Q: How does a small helical protein grip a site where exposed aromatic and aliphatic side chains lie among lysines and open backbone groups? The target is a DUF3291 domain-containing protein from Flavobacteriia, and the binder has 89 residues.

Target: MIAYISKNEFRNPMLGFKLNQQKAQLLKIAKRTKGFRGLQTKWSVNGVYFMTLWKSEEQLDAFLARTDVKEIFESRIKQIDVHTYRISAINFIPWREVIAMMSRHSNRLSAVN

Starting binder: NEDELSEFDSPRIQELFRKMYESMKKYYGDKAVRIFIALFKASYEEARRIAKKNGLDDDDDDLVHIFMEIFFPRLGRYLLDDDVDRFFQ

Structure prediction before any mutation:
């Protein structure tokens, strides 16, 4: 399976409220999409992680290619820093591990680019 | 607004209240602000109870997570989408 993780950072927690509304819209679509296995959320004061689990990368790609999904992502607020990751996984990754990987991974990506 | 802040024993929850209250007060009328305060307090008390029941009452990050999972859906029942869009200008 594949885990699709978004790290969303904001200064104003009311932006988190909008992200939660968008998560609900995305979840409604994902539940009707082949290969969707679940969604987990982790909030902090200045951000939120969303993790979706998919049977295959092809089924994740089919979800992300949907016009209604693209429209939700294109309505994103420019005051939110978004980073996305794909990780091969048997199940949901424990949040402690996700946060540690995203901290190290973000630093490596910045250094390479 | 020191009186409301004194009701929260969590520095991270106090930080959330401060930031959200300033946004609510800047963009909304007194009725919406009062509803926000009532929902925030009720969601905080419920989040504390859940955290205590699960042995998490000294972990501020888990308290924030539980609080957000309760508060945002409740707030969404009262705020219109047009009102929220003002934060995205």
């Amino acid at each position: 399976m594949i885990a699709y993780i978004s790290k969303n950072e904001f200064r104003n927690p009311m932006l988190g409220f909008k992200l939660n509304q968008q998560k609900a819209q995305l979840l409604k679509i994902a539940k009707r999409t082949k290969g969707f296995r679940g969604l987990q959320t982790k909030w902090s004061v200045n951000g939120v992680y969303f993790m979706t689990l998919w049977k295959s990368e092809e089924q994740l790609d089919a979800f992300l290619a949907r016009t209604d999904v693209k429209e939700i992502f294109e309505s994103r607020i420019k005051q939110i820093d978004v980073h996305t990751y794909r990780i091969s996984a048997i199940n949901f990754i424990p949040w402690r591990e996700v946060i540690a990987m995203m901290s190290r991974h973000s630093n490596r990506l910045s250094a390479v680019n | 607004n020191e009186d409301e802040l004194s009701e929260f024993d969590s520095p991270r929850i106090q930080e959330l209240f401060r930031k959200m209250y300033e946004s609510m007060k800047k963009y909304y009328g007194d009725k919406a602000v009062r509803i926000f305060i009532a929902l925030f307090k009720a969601s905080y008390e419920e989040a504390r109870r859940i955290a205590k029941k699960n042995g998490l009452d000294d972990d501020d990050d888990d308290l924030v997570h539980i609080f957000m999972e309760i508060f945002f859906p409740r707030l969404g029942r009262y705020l219109l989408d047009d009102d929220v869009d003002r934060f995205f200008q």

A: It has to cover the greasy patches without stranding the polar groups beside them. Initially, binder helix 2 lies against target P13, M14 and V45, helix 4 spans target W43 and F17, and the tail reaches target K18 and I77. All structures and binding effects here are computational estimates that experiments would have to confirm.

Q: The starting binder is the baseline, the design to beat. What does R12Q/F87L do in the first trial?

A: It is predicted to leave binding about the same. Binder Q12 still rests on target V45, and L87 on target M14, so these contacts seem not to require a charge or a ring. The baseline stays.

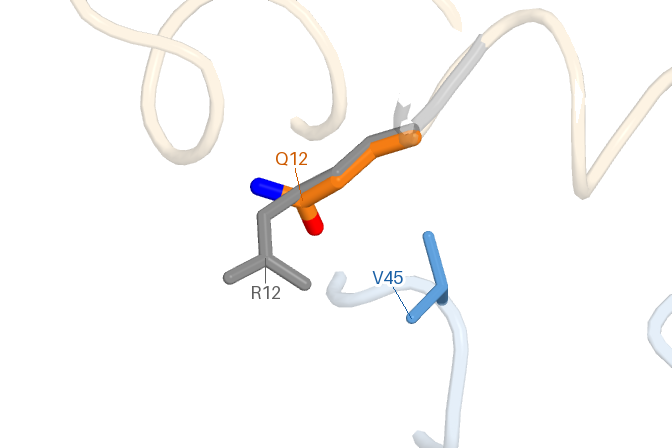
Binder R12Q beside target V45, with the old side chain gray, the new one orange and target residues blue. Each close-up shows one of several predicted models, with close polar atoms joined by dashes; the text follows the consensus of the predictions, so the two can differ.

Q: And L79Y/Q89R?

A: Predicted binding hardly moves, and neither substitution is kept. In the loop, binder Y79 only grazes target F17, which leucine lay against. At the chain's end, R89 brushes target Q79, where glutamine had no steady partner.

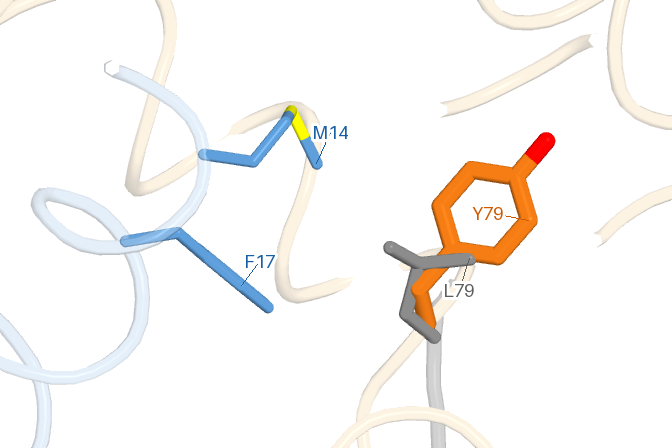
Binder L79Y with target M14 and F17.

Q: What about L16R/M20I/E69L?

A: This is predicted to diminish binding sharply, leaving no reliable pose. In the baseline, binder L16 and M20 cover target P13, and E69 hydrogen-bonds to target W43. A charge on a nonpolar patch or the loss of that bond could be costly, but the effects cannot be separated.

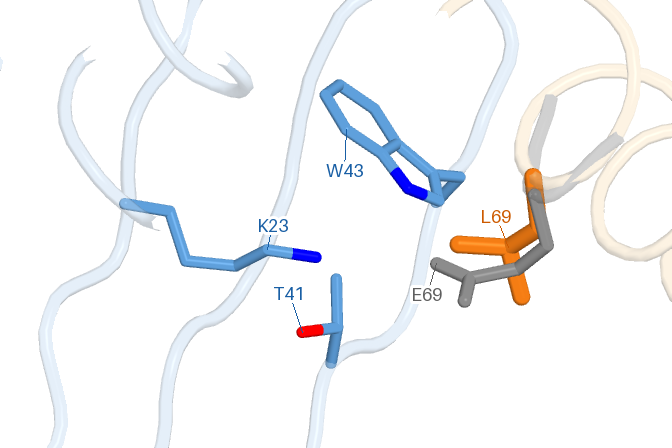
Binder E69L overlaid on the baseline pose, with target K23, T41 and W43.

Q: How does D61I/M68F fare, within helix 4?

A: The pair is predicted to diminish binding greatly, and its placement is uncertain. Binder D61 only skims target W43, whereas M68 lies against it. A rigid phenyl ring may fit less readily than flexible methionine, though D61I could also contribute.

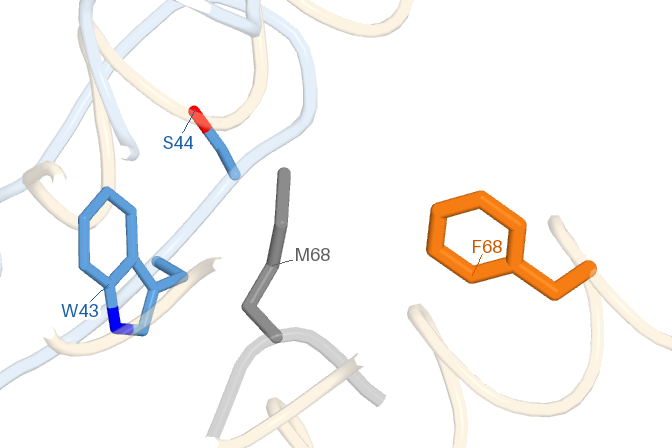
Binder M68F overlaid on the baseline pose, with target W43 and S44.

Q: What happens with L16A/H65N/E69M?

A: Together they are predicted to diminish binding. Binder N65 preserves histidine's hydrogen bond to the backbone of target W43. However, A16 reaches target V45 but no longer P13, and M69 gives up glutamate's hydrogen bond to W43 and scarcely meets it. Either loss could matter.

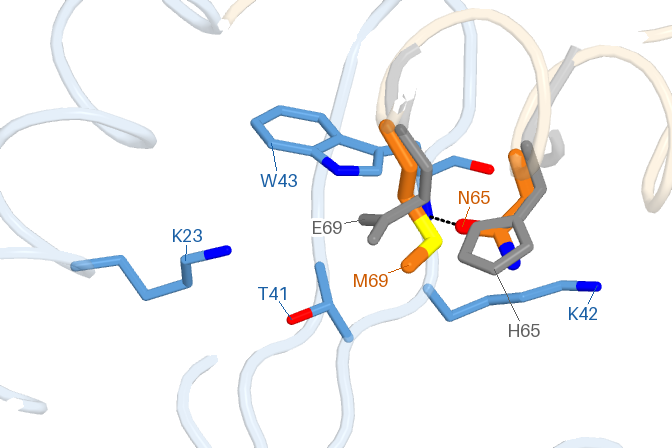
Binder H65N/E69M with target K23, T41, K42 and W43.

Q: Suppose the substitutions are V64L/F88W.

A: They are predicted to diminish binding severely. Binder L64 still meets target S44 and V45, and W88 retains phenylalanine's contacts with target L15, K18 and I77. Binder L16 slips off target V45, perhaps displaced by the added bulk, but the contacts do little to explain so large a drop.

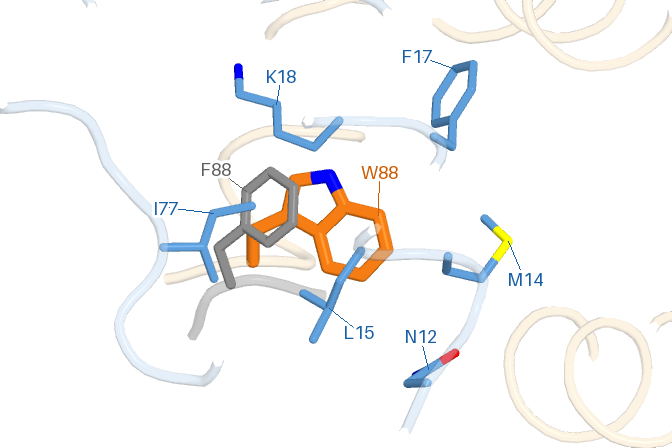
Binder F88W with target N12, M14, L15, F17, K18 and I77.

Q: What comes of K19Y/M20W/L79W?

A: These are predicted to diminish binding steeply, with no dependable arrangement of the complex. Baseline K19 and M20 sit on target P13, and binder L79 on target F17. Large rings, particularly side by side on helix 2, may crowd surfaces that are already covered.

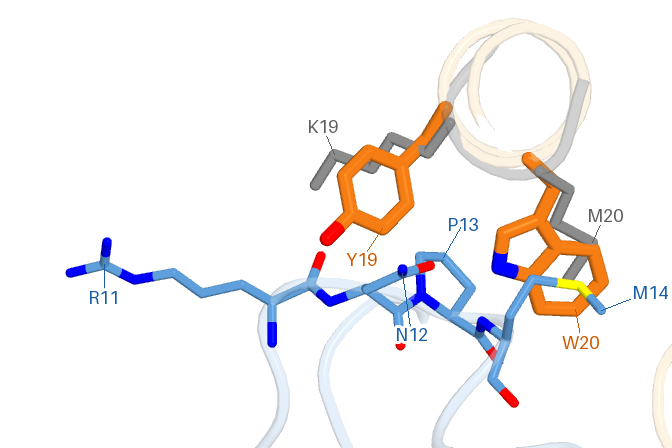
Binder K19Y/M20W overlaid on the baseline pose, with target R11, N12, P13 and M14.

Q: And V64M/E69Y/D85E?

A: The set is predicted to diminish binding greatly, and the binder finds no convincing position. All three side chains grow: V64 at target S44 and V45, E69 at target W43, and D85 at its salt bridge with target K18. Extra length may spoil the fit, though it is unclear where.

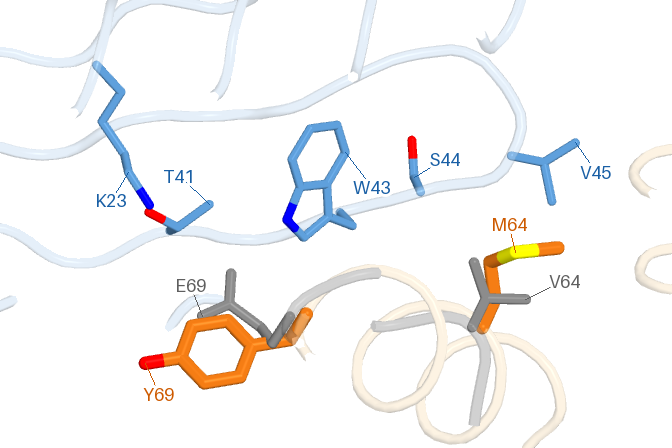
Binder V64M/E69Y with target K23, T41, W43, S44 and V45.

Q: What does F72L/V84L do?

A: It is predicted to boost binding, and both substitutions enter the baseline. Binder L72 keeps phenylalanine's contacts with target G16, F17, N20 and W43, while L84, in helix 5, stays on F17. Binder S23 and M24 now reach target M14, and binder F71 reaches F17. Redistributing bulk plausibly lets the helices settle closer, although neither substitution can be credited alone.

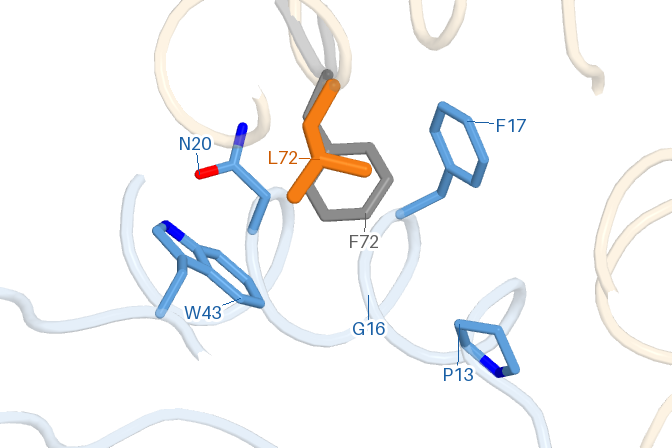
Binder F72L with target P13, G16, F17, N20 and W43.

Q: How does L16N/K19F/M68R compare with that baseline?

A: It is predicted to diminish binding sharply, and no trustworthy pose emerges. Binder L16 and M68 supply nonpolar cover for target P13, V45 and W43, which an amide and a charge probably replace poorly. K19F also adds a ring beside P13.

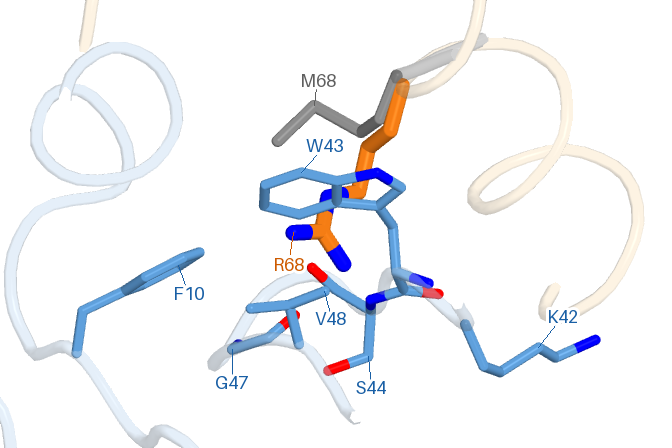
Binder M68R overlaid on the baseline pose, with target F10, K42, W43, S44, G47 and V48.

Q: What about M68R/E69R/D81E?

A: This combination is predicted to diminish binding heavily, leaving the docking unresolved. It replaces binder M68 and E69, both against target W43, and lengthens D81, which hydrogen-bonds to target Q21. Adjacent arginines may be unwelcome near target K23 and K42.

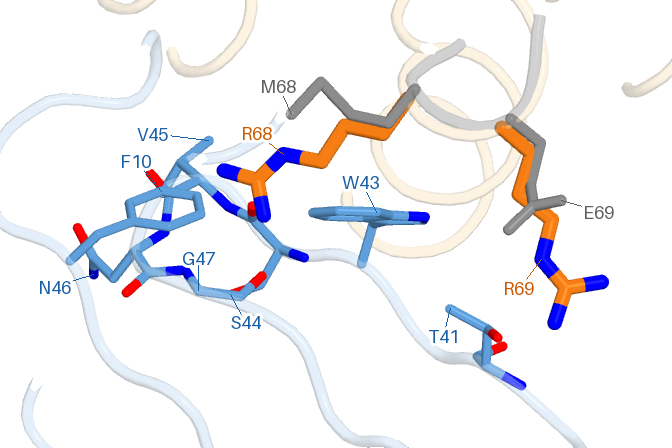
Binder M68R/E69R overlaid on the baseline pose, with target F10, T41, W43, S44, V45, N46 and G47.

Q: What happens with H65T/L80T/F88D?

A: The trio is predicted to boost binding and becomes the baseline. Binder D88 retains phenylalanine's contacts with target L15 and I77, adding a salt bridge to target K18 and hydrogen bonds to the backbone of target K78 and Q79. Binder T65 keeps the backbone hydrogen bond to target W43 and now leans on that residue instead of K42. Position 80 has no steady partner before or after.

Elsewhere, binder E69 pairs with target K23, V64 shifts from target V45 to W43, and S23 loses its hydrogen bond to target N12. The carboxylate at 88 is an appealing explanation, since it suits both lysine and backbone NH groups, but it is not tested alone.

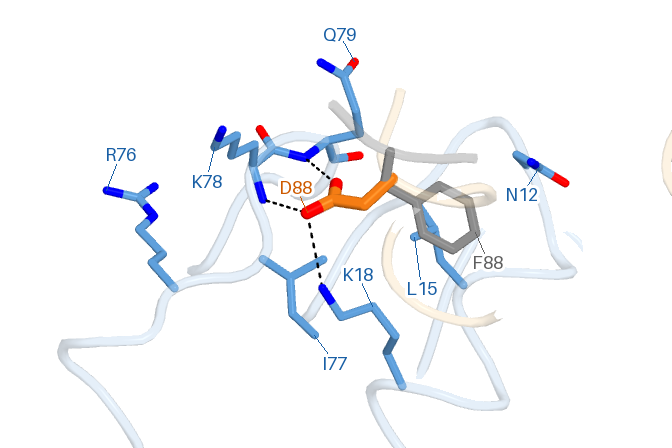
Binder F88D with target N12, L15, K18, R76, I77, K78 and Q79.

Q: And L72Q/L84V/D88L?

A: These are predicted to diminish binding greatly. Binder L88 cannot bridge to target K18, and binder D85 loses its own bridge there too. V84 leaves target F17, while Q72 hydrogen-bonds to the F17 backbone but loses target N20. That new bond apparently cannot offset the lost charge pairs and nonpolar cover.

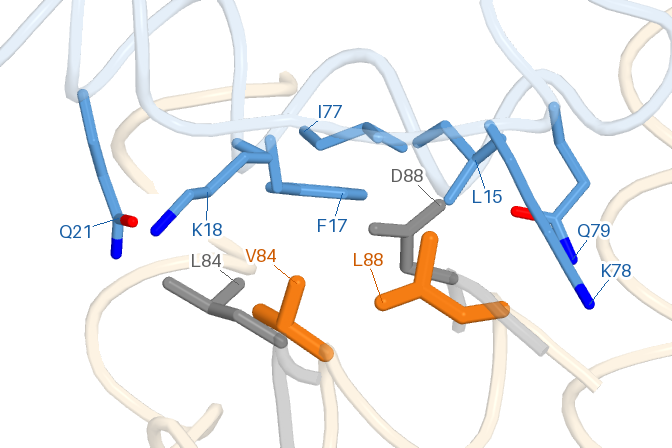
Binder D88L/L84V with target L15, F17, K18, Q21, I77, K78 and Q79.

Q: What does K19T/D61E/D62G do?

A: It is predicted to leave binding essentially unchanged, so the baseline stands. Binder T19 covers target P13 as lysine does. G62 abandons the salt bridge to target K42, but E61 takes it over, suggesting that either position can supply the acid.

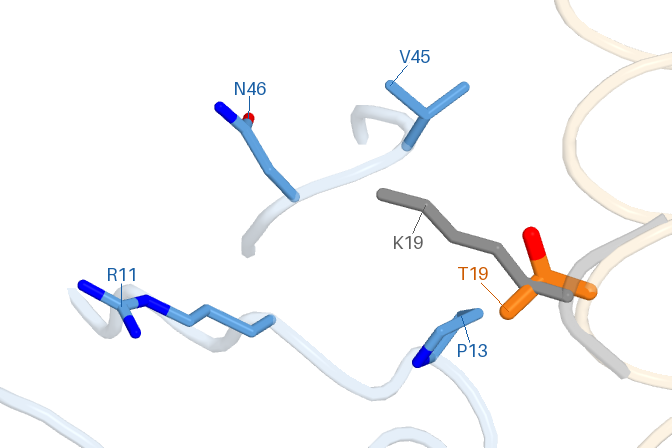
Binder K19T with target R11, P13, V45 and N46.

Q: How about L16M/L84I/D88L?

A: This set is predicted to diminish binding. Binder M16 and I84 keep their predecessors' partners. L88 still touches target L15 and I77 but loses the salt bridge to target K18 and the hydrogen bond to target K78. New contacts elsewhere, including binder F87 on target F17, do not compensate. Both sets containing D88L fall behind, which supports a role for the aspartate without isolating it.

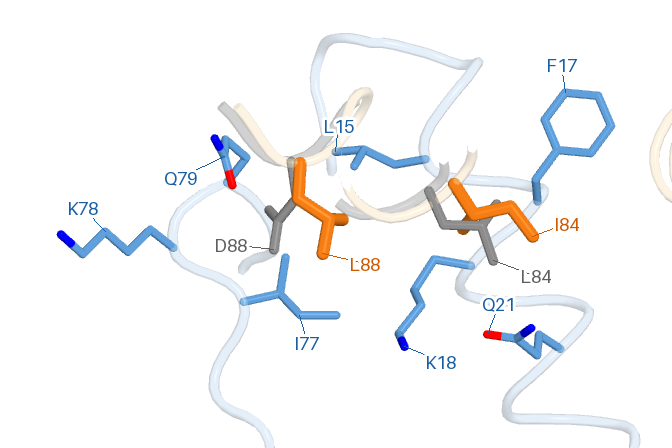
Binder D88L/L84I with target L15, F17, K18, Q21, I77, K78 and Q79.

Q: And L16Y/F71H/L79I?

A: They are predicted to diminish binding. Binder Y16 stays on target P13 and V45, and H71 and I79 on target F17. Binder E15 loses V45 and V64 loses target W43, while other contacts appear, such as binder Y27 on target M14. Histidine may be a poorer nonpolar partner for F17, but the contacts give no clear cause.

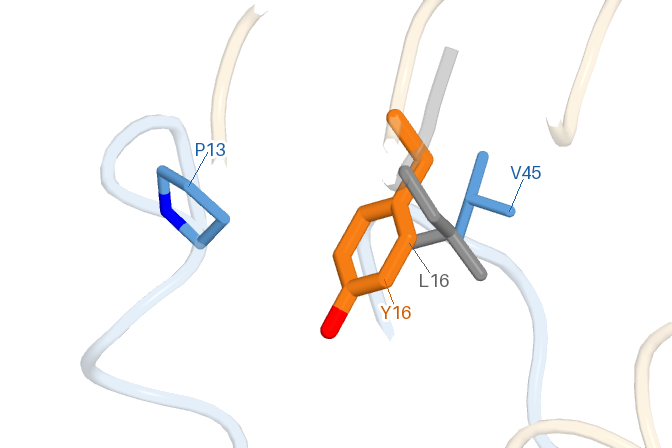
Binder L16Y with target P13 and V45.

Q: What comes of M68I/E69V/L72S?

A: A large loss is expected: the set is predicted to diminish binding severely. Binder I68 stays on target W43, but V69 loses both W43 and the salt bridge to target K23. S72 hydrogen-bonds to target N20 and still touches F17, yet no longer reaches G16 or W43. Binder S23 and M24 also leave target M14. Shorter side chains probably leave the centre underfilled.

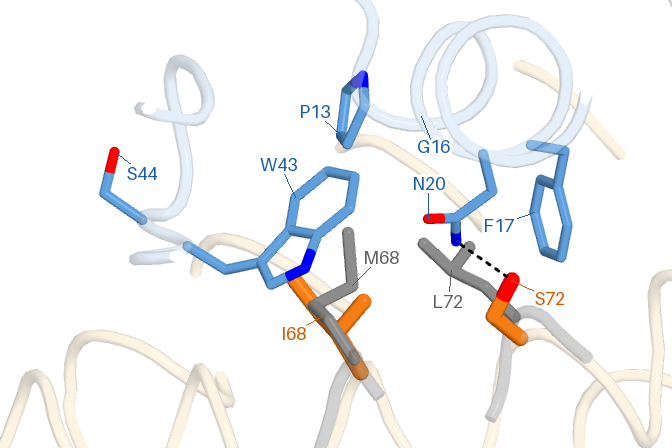
Binder L72S/M68I with target P13, G16, F17, N20, W43 and S44.

Q: Which design comes out best overall?

A: The one carrying H65T/F72L/L80T/V84L/F88D. It is predicted to boost binding greatly over the start, and its interface is modelled with confidence.

Final binder: NEDELSEFDSPRIQELFRKMYESMKKYYGDKAVRIFIALFKASYEEARRIAKKNGLDDDDDDLVTIFMEIFLPRLGRYLTDDDLDRFDQ

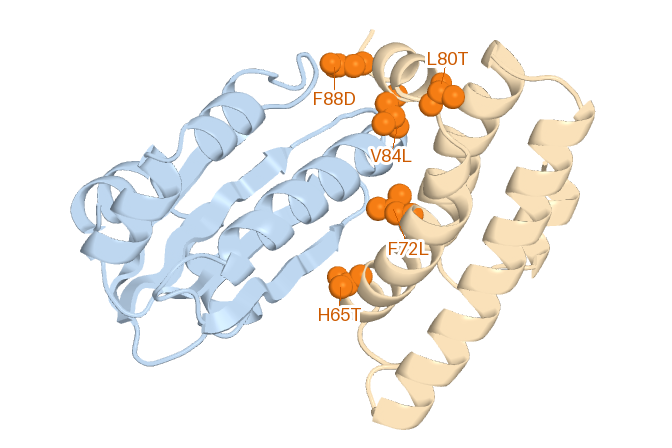
The final complex, with the target pale blue, the binder pale orange and side chains that differ from the start as orange spheres.

Q: So what does this target want from a binder?

A: The predictions favor moderately sized nonpolar side chains across the centre: binder L16 and M20 over target P13 and M14, M68 on target W43, L72 between W43 and F17, and F71, L75, L79 and L84 around F17. Binder T65 adds a small polar group that hydrogen-bonds to the W43 backbone.

Around that centre they favor acids facing the target's lysines: binder position 61 or 62 for K42, E69 for K23, and D85 and D88 for K18, with D88 also engaging the backbone of target K78 and Q79. Binder positions 12, 19 and 87 appear more tolerant.

They disfavor added bulk at binder positions 20 and 64, polar replacements at 16 and 72, replacing M68 or E69, and leucine or tryptophan at 88. Because every trial combines substitutions, these preferences are inferences from groups of changes.